A binder for this site had to cover a long, narrow strip of methionine, leucine and aromatic side chains while accommodating the charged and polar groups along its edges. The strip ran along the helices of a WXG100 family type VII secretion target from Robinsoniella, and the sequence used may be a single domain of that protein. All structures and effects described here came from a prediction model rather than from measurement, and real binding may differ.

Target sequence: MEKIKVNTNRLKNDSDQVSDSITKMRSEMSKMIESVSQLDKMWDGPSSEAFAQVFQNDMDALSTLLDNLDKIYKYETTAKSKYDTCENRISQLITGIQV

Starting binder: MDFSEEELMRLMKKTERIYILLILLVVEVGRIYRRIIRDNEESESDRKYLELLRRTNRQRKELNVQFERDREETERLIEEGVRERYEKELRRRR

Structure prediction before any mutation:
């Protein structure tokens, strides 16, 4: 009982931290994109074009990584929801008997 | 008309900070991965989920290498950009 409860709470807490981290990482990506946009105003020529390509490639790769992390988060969230639903149903049955 | 050396230094510092931040984000993904793996050691996780975890960690390692390489390349590109700008200004002043 206690081990099951501890594992459920730990799984929930880990899922919440992942979600917060993903959200923060996407926010930082948006700030970086804006920062690079400002660089475009100061930097022109062949080297600027090469940098833009390097940066876009890196943004695409990071976005893919975060999408996969997001899939992991959804799996954890789904697993937590199924467990809580089962535990809630058992609790309701027990309470109804004792009342 | 002169492109300020202070503006060029700000450009270089800004792009350097961008790649430092990208590397830090990849490190943070690694910390999340290790925490998830540690927390799931007691459970028989679904094969599809474990494959996704493993693939995600592989992508993270590859991206860390890629970002370090691109940080060095960006430094070279900025140095070229500064040189390109300086040469342009010299031609305009003739």
């Amino acid at each position: 009982m206690e081990k099951i409860k501890v594992n459920t709470n730990r799984l929930k807490n880990d899922s919440d931290q992942v979600s917060d981290s993903i959200t923060k990482m996407r926010s930082e990506m948006s700030k970086m994109i804006e920062s690079v946009s400002q660089l475009d105003k100061m930097w022109d020529g062949p080297s600027s074009e090469a940098f833009a390509q390097v940066f876009q490639n890196d943004m695409d790769a990071l976005s893919t990584l975060l999408d996969n992390l997001d899939k992991i988060y959804k799996y954890e969230t789904t697993a937590k929801s199924k467990y809580d639903t089962c535990e809630n149903r058992i609790s309701q049955l027990i309470t109804g008997i004792q009342v | 008309m002169d492109f300020s050396e202070e503006e060029l230094m700000r450009l270089m510092k800004k792009t350097e900070r961008i790649y430092i931040l990208l590397i830090l984000l990849v490190v943070e993904v690694g910390r999340i991965y290790r925490r998830i793996i540690r927390d799931n050691e007691e459970s028989e996780s679904d094969r599809k989920y474990l494959e996704l975890l493993r693939r995600t960690n592989r992508q993270r390692k590859e991206l860390n290498v890629q970002f370090e390489r691109d940080r060095e390349e960006t430094e070279r590109l900025i140095e070229e950009g500064v040189r390109e700008r300086y040469e342009k200004e010299l031609r305009r002043r003739r």

The binder, a 94-residue minibinder, laid two helices against the target. Each design was made from, and compared with, the best one so far, called the reference; the starting binder held that role first. Mutations always refer to the binder.

Design 1 was T56V+R85K, both in the second helix. T56 had rested against target I72, and R85 had hydrogen-bonded to the backbone of target M42. The predicted effect was neutral, so the reference stayed. V56 touched target N68 and I72, while K85 found no steady partner. Valine probably substituted well for the similarly shaped threonine, and the arginine's bond seemed dispensable.

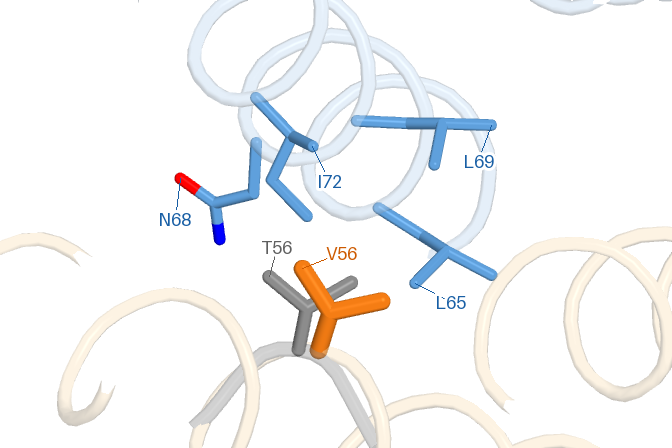
T56V beside target L65, N68, L69 and I72, with the old side chain gray, the new one orange and target residues blue. The close-ups each come from a single predicted structure, whose polar contacts are dashed; the text counts only contacts that most of the models share.

Design 2, K14F+R35K, altered the first helix, where K14 had lain against target S35 and L39, and R35 had formed a salt bridge with target D14 and a hydrogen bond with Q17. The prediction hardly moved, and neither mutation was kept. F14 added target V36 to the old contacts. K35 reproduced the arginine's interactions, suggesting that either cation could serve.

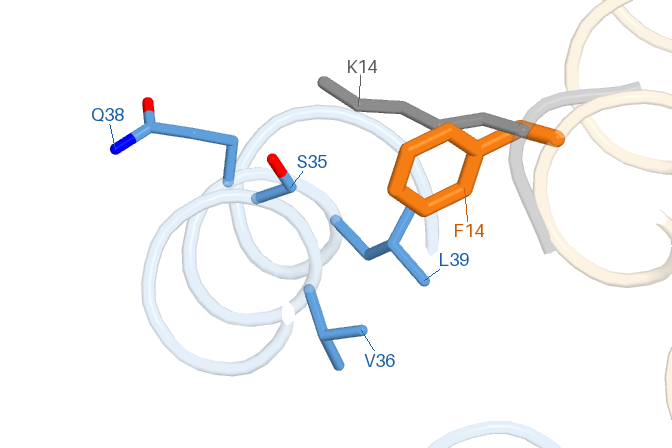
K14F with target S35, V36, Q38 and L39.

In design 3, V29M+F67Y, the valine had sat among target M25, L65 and L69, and the phenylalanine against target D58. The predicted effect was negative. M29 retained only L69, and Y67 still met D58. Methionine may have fitted the hydrophobic patch poorly, or the added hydroxyl may have been unwelcome.

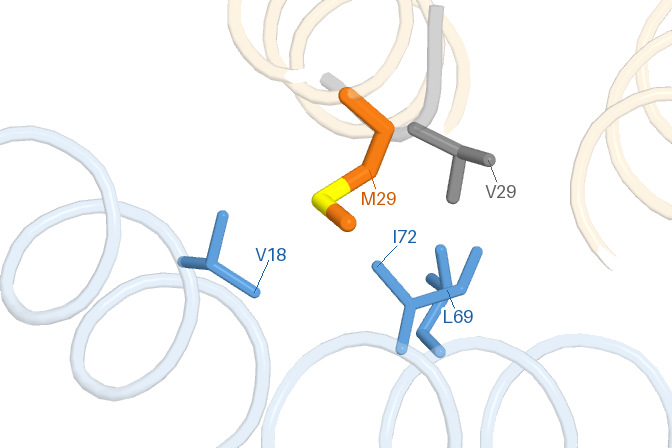
V29M near target V18, L69 and I72, with the old binder laid onto the new pose.

Design 4 combined D39E+Q59N. D39 had paired with target R10 while lying close to the like-charged target D14, and Q59 had hydrogen-bonded to target N68. The pair was neutral in the prediction and was not retained. E39 lost the salt bridge but stayed near D14, and the shorter N59 only grazed N68. Neither polar link appeared essential.

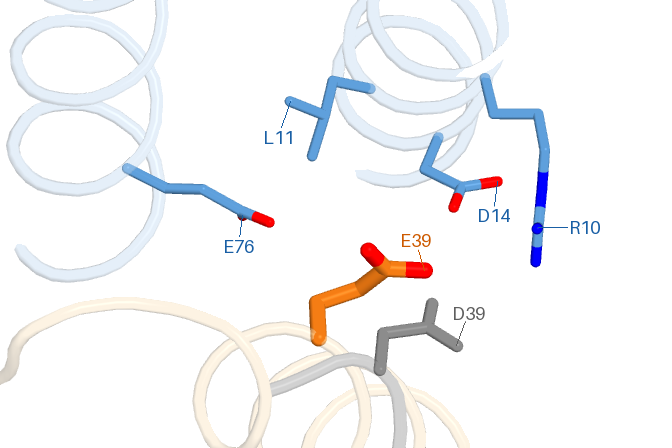
D39E among target R10, L11, D14 and E76.

Design 5, V29A+Y49L, shortened the valine facing target M25, L65 and L69, and replaced a tyrosine that had touched target I72, Y75 and E76 and hydrogen-bonded to E76. No appreciable effect was predicted, and the reference stood. A29 scarcely reached L69, and L49 leaned on Y75 alone. The contacts did not explain why these losses were tolerated.

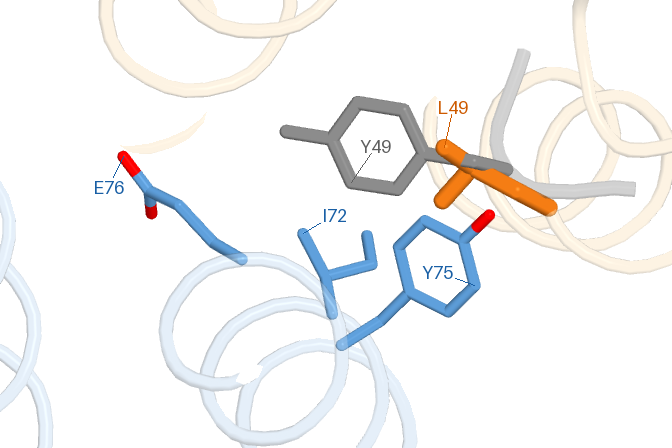
Y49L facing target I72, Y75 and E76.

Design 6 carried R35Q+D46E. R35 had engaged target D14 and Q17, and D46, in the binder's loop, had rested on target Y75. A strongly negative effect was predicted. Q35 touched D14 without a salt bridge and lost the bond to Q17, while E46 only brushed Y75. Removing the cation was a plausible cause, although the loop mutation could have mattered as much.

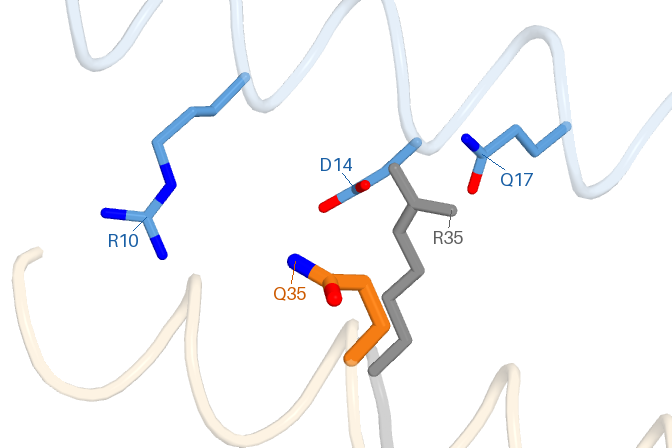
R35Q with target R10, D14 and Q17.

Design 7, L22K+Q59H, replaced a leucine lying against target M32 and M59 and the glutamine bonded to target N68. Its predicted effect was neutral, and it was set aside. K22 formed a salt bridge with target D58, which binder Y19 stopped contacting, and H59 lay against target T64 and L65. The gains may simply have offset the losses.

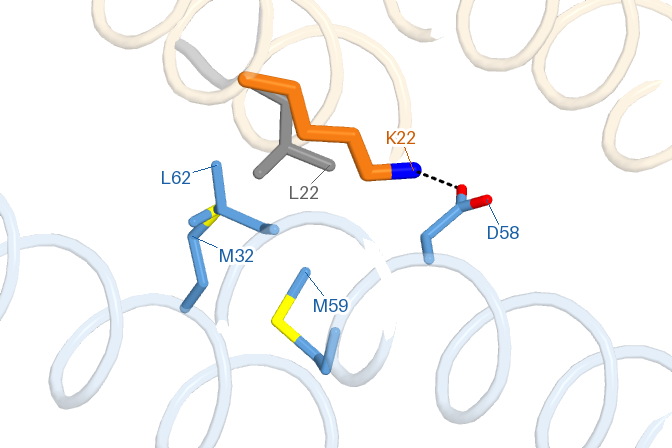
L22K among target M32, D58, M59 and L62.

In design 8, I36M+L77A, the isoleucine had touched target V18, and the leucine had nestled among target W43, S47, A50 and F51. The effect came out negative in the prediction. M36 met target Y75, A77 had no stable contact, and the binder shifted on the target. Alanine was probably too small to anchor that end, though the methionine may also have encouraged the shift.

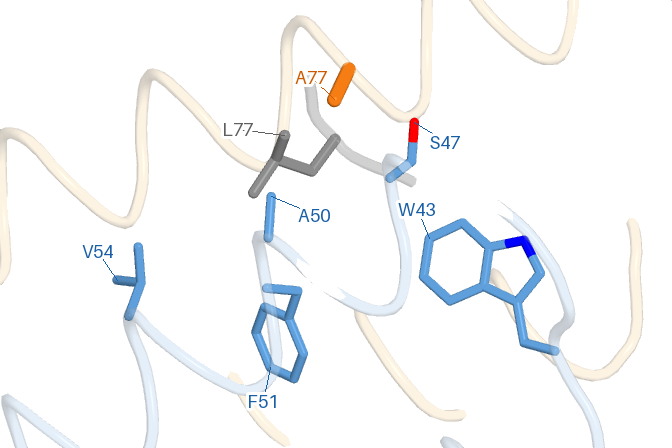
L77A with target W43, S47, A50, F51 and V54.

Design 9 was T15V+F67E. T15 had only skimmed target L39 and F51, whereas F67 had pressed on target D58. The predicted effect was large and negative. Neither new side chain held a steady contact, and binder L22 parted from target M32. Repulsion between E67 and D58 was a likely contributor, but the loss of the threonine hydroxyl was not tested separately.

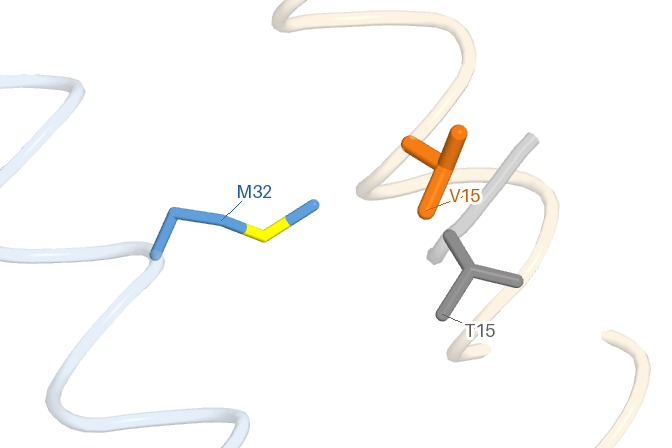
T15V near target M32, with the old binder superimposed on the new pose.

Design 10, D46L+T74S, changed the loop residue on target Y75 and a threonine on target F51. Together they had a strongly negative predicted effect. Both new residues kept those partners, so the local contacts explained little. Elsewhere, binder L77 left target W43 and binder G81 lost its bond to target S47, suggesting a loosening around the target's loop.

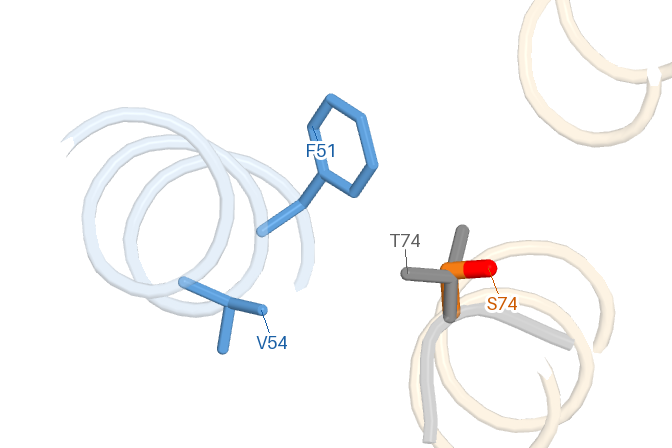
T74S beside target F51 and V54.

Design 11 introduced K14D+G81L. K14 had contacted target S35 and L39, and G81 had made a backbone hydrogen bond to target S47. The predicted effect was negative. D14 kept only L39, while L81 touched target W43 and gave up the bond. The new hydrophobic contact apparently did not make up for those losses or for the charge reversal.

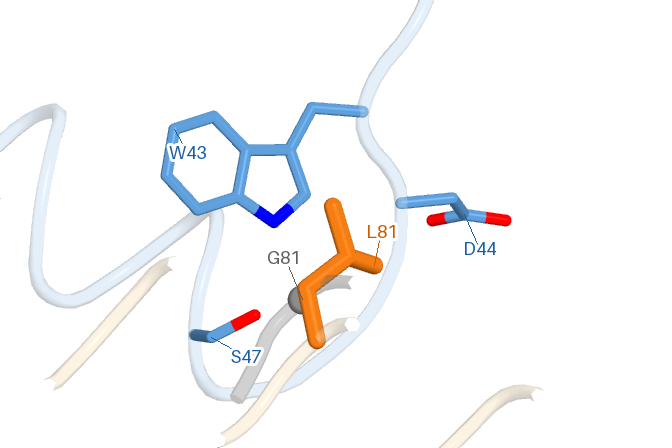
G81L with target W43, D44 and S47.

Design 12, Y49L+F67L, put leucines in place of the tyrosine on target I72, Y75 and E76 and the phenylalanine on target D58. The predicted effect was positive, and this design became the reference. L49 lightly touched target I72, I90 and L93, and L67 stayed on D58. Binder L11 and Y33 gained target M42 and L69, respectively. Since Y49L had been neutral alongside V29A, the smaller residue at 67 may have let the helices settle better, but neither mutation was isolated.

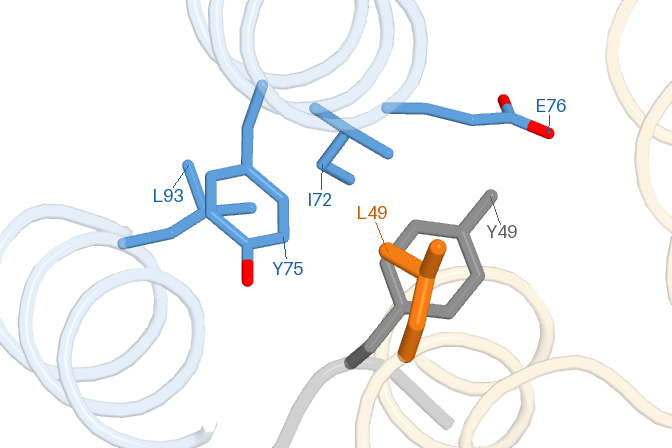
Y49L near target I72, Y75, E76 and L93.

Design 13 applied L63A+L67Y to the new reference, in which L63 had covered target A61, L62 and L65, and L67 had met target D58. The predicted effect was sharply negative. A63 made only glancing contact, and Y67 remained on D58. Uncovering the hydrophobic patch probably hurt, as may the return of an aromatic ring at 67.

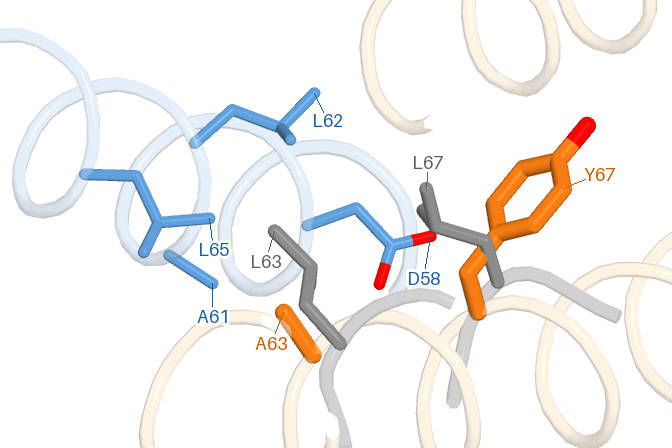
L63A+L67Y opposite target D58, A61, L62 and L65.

In design 14, Y19M+D39L, the tyrosine had touched and hydrogen-bonded to target D58, and the aspartate had sat near the like charge of target D14. A negative effect was predicted. M19 scarcely reached target F51 and D58, while L39 settled against target L11 and D14. Losing the hydrogen bond may have outweighed any relief of repulsion.

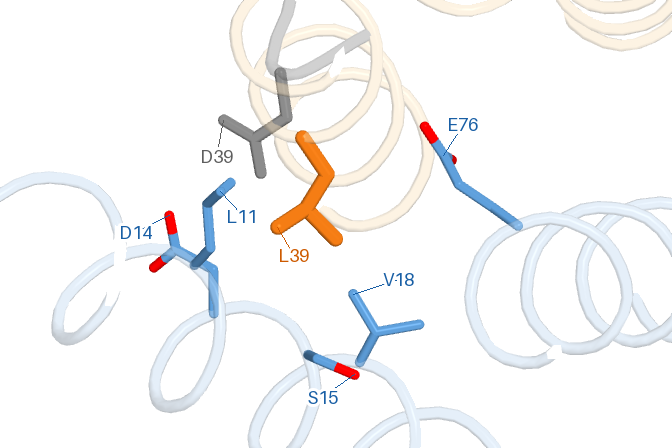
D39L with target L11, D14, S15, V18 and E76, the old binder overlaid on the new pose.

Design 15 was L21W+L77Q. L21 had rested on target M32, and L77 on target S47, A50 and F51. The pair was strongly negative in the prediction. W21 lay against target E28 instead, and Q77 kept A50 and F51. A polar amide probably suited that nonpolar surface poorly, though the bulky tryptophan could have shared the blame.

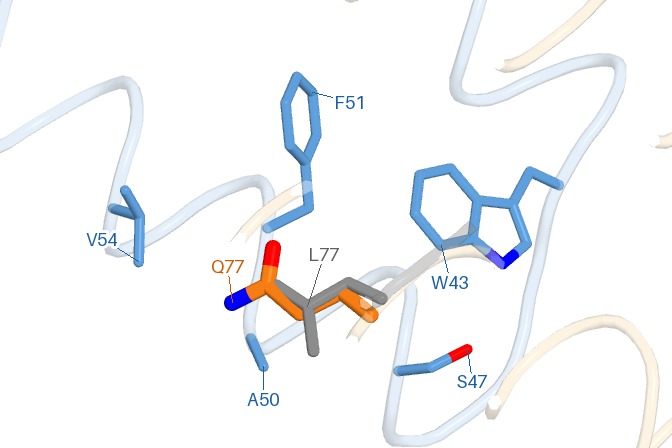
L77Q beside target W43, S47, A50, F51 and V54.

Design 16, D39E+D46Y, changed two aspartates that lay near like charges in this reference, target D14 and E87 respectively. Its predicted effect was negative. E39 just brushed target N7 and Y46 reached target I4, while binder L11 and V29 lost target M42 and L65. Because D39E had been tolerated in design 4, the loop mutation was the likelier cause.

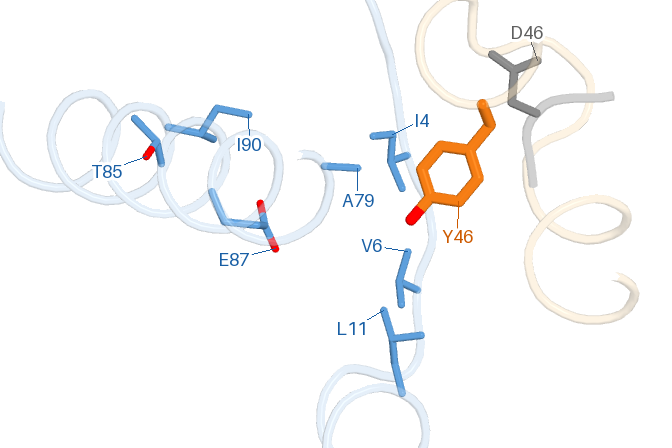
D46Y among target I4, V6, L11, A79, T85, E87 and I90.

Design 17 joined D39A+L77F, at the aspartate near target D14 and the leucine on target S47, A50 and F51. The prediction showed a large negative effect. A39 hardly touched the target, whereas F77 spread over target W43, A50, F51 and V54. These wider contacts did not explain the result; the ring may have been too large, or the aspartate more useful than it looked.

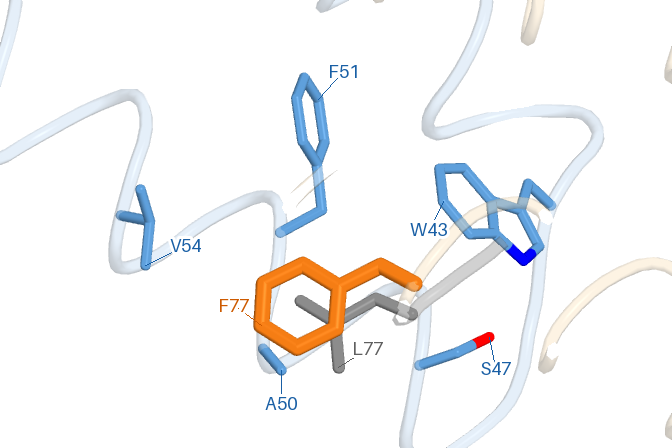
L77F against target W43, S47, A50, F51 and V54.

In design 18, L11W+S43D, the leucine had lain on target L39 and M42, and the serine had grazed target K80. The predicted effect was negligible, and the reference was unchanged. W11 added target W43 to its partners, and D43 made no lasting contact. Extra hydrophobic bulk at 11 seemed to bring little in this pairing.

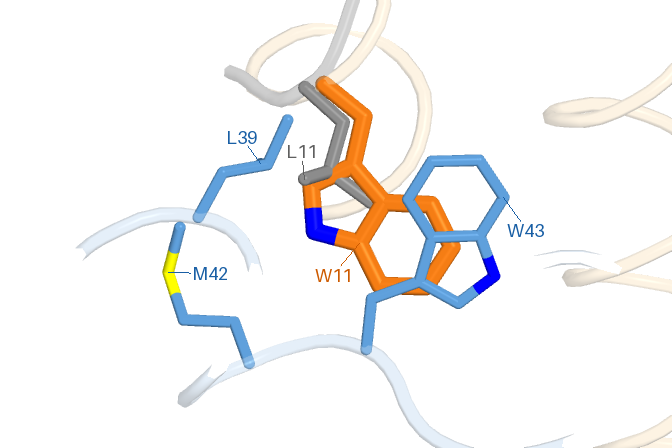
L11W with target L39, M42 and W43.

Design 19, L11Y+K48G, replaced the same leucine on target L39 and M42, along with a lysine that had leaned on target I94. A positive effect was predicted, and both mutations entered the reference. Y11 contacted target S35, Q38, L39 and M42, with a backbone hydrogen bond to S35, while G48 only skimmed target I90. Binder T15 gained target M32 and a hydrogen bond to S35, as binder L21 and L22 lost target M32 and M59, respectively. The first helix seemed to have reseated, which either mutation could have promoted.

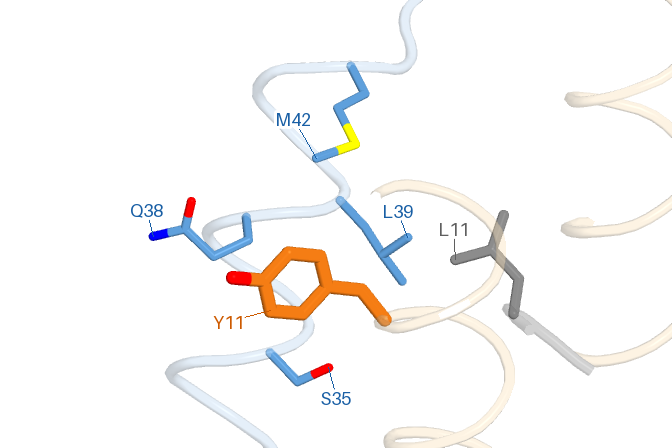
L11Y with target S35, Q38, L39 and M42, the old binder laid onto the new pose.

Design 19 was the best overall. It carried L11Y+K48G+Y49L+F67L, whose combined predicted effect relative to the start was strongly positive, and its interface was modelled with confidence.

Final binder: MDFSEEELMRYMKKTERIYILLILLVVEVGRIYRRIIRDNEESESDRGLLELLRRTNRQRKELNVQLERDREETERLIEEGVRERYEKELRRRR

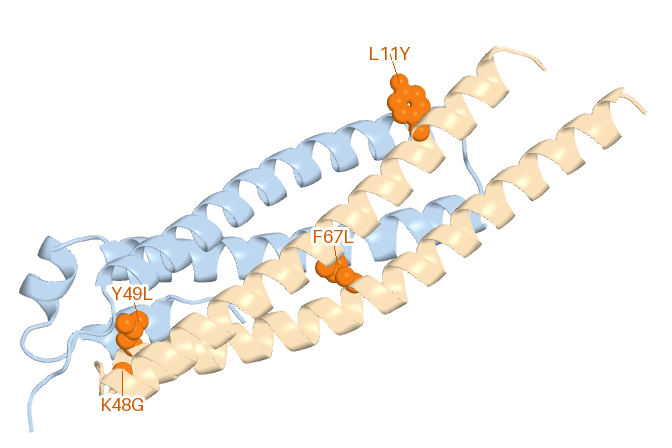
The whole final complex, with the target pale blue, the binder pale orange and side chains that differ from the start as orange spheres.

Taken together, the predictions favored a continuous hydrophobic face of mostly medium-sized side chains, although the paired mutations left each positional preference an inference. On the first helix, binder I18, L22 and L25 covered the methionine-rich stretch from target M25 to M32, and tyrosine at 11 suited the mixed surface from target S35 to M42. On the second, leucine was favored at 63 against target A61, L62 and L65, at 67 beside target D58, and at 77 against target A50 and F51. Along the edges, the predictions favored a cation at binder 35 for target D14, a hydrogen-bonding tyrosine at 19 for target D58, and aspartate at 46 in the binder's loop.

The changes to avoid, as judged by the predictions, were shrinking binder L63, making L77 smaller, polar or aromatic, placing glutamate or tyrosine at 67, removing the charge at 35, and replacing D46. The apparent charge conflict between binder D39 and target D14 was best left alone, since no design that altered it was predicted to improve binding.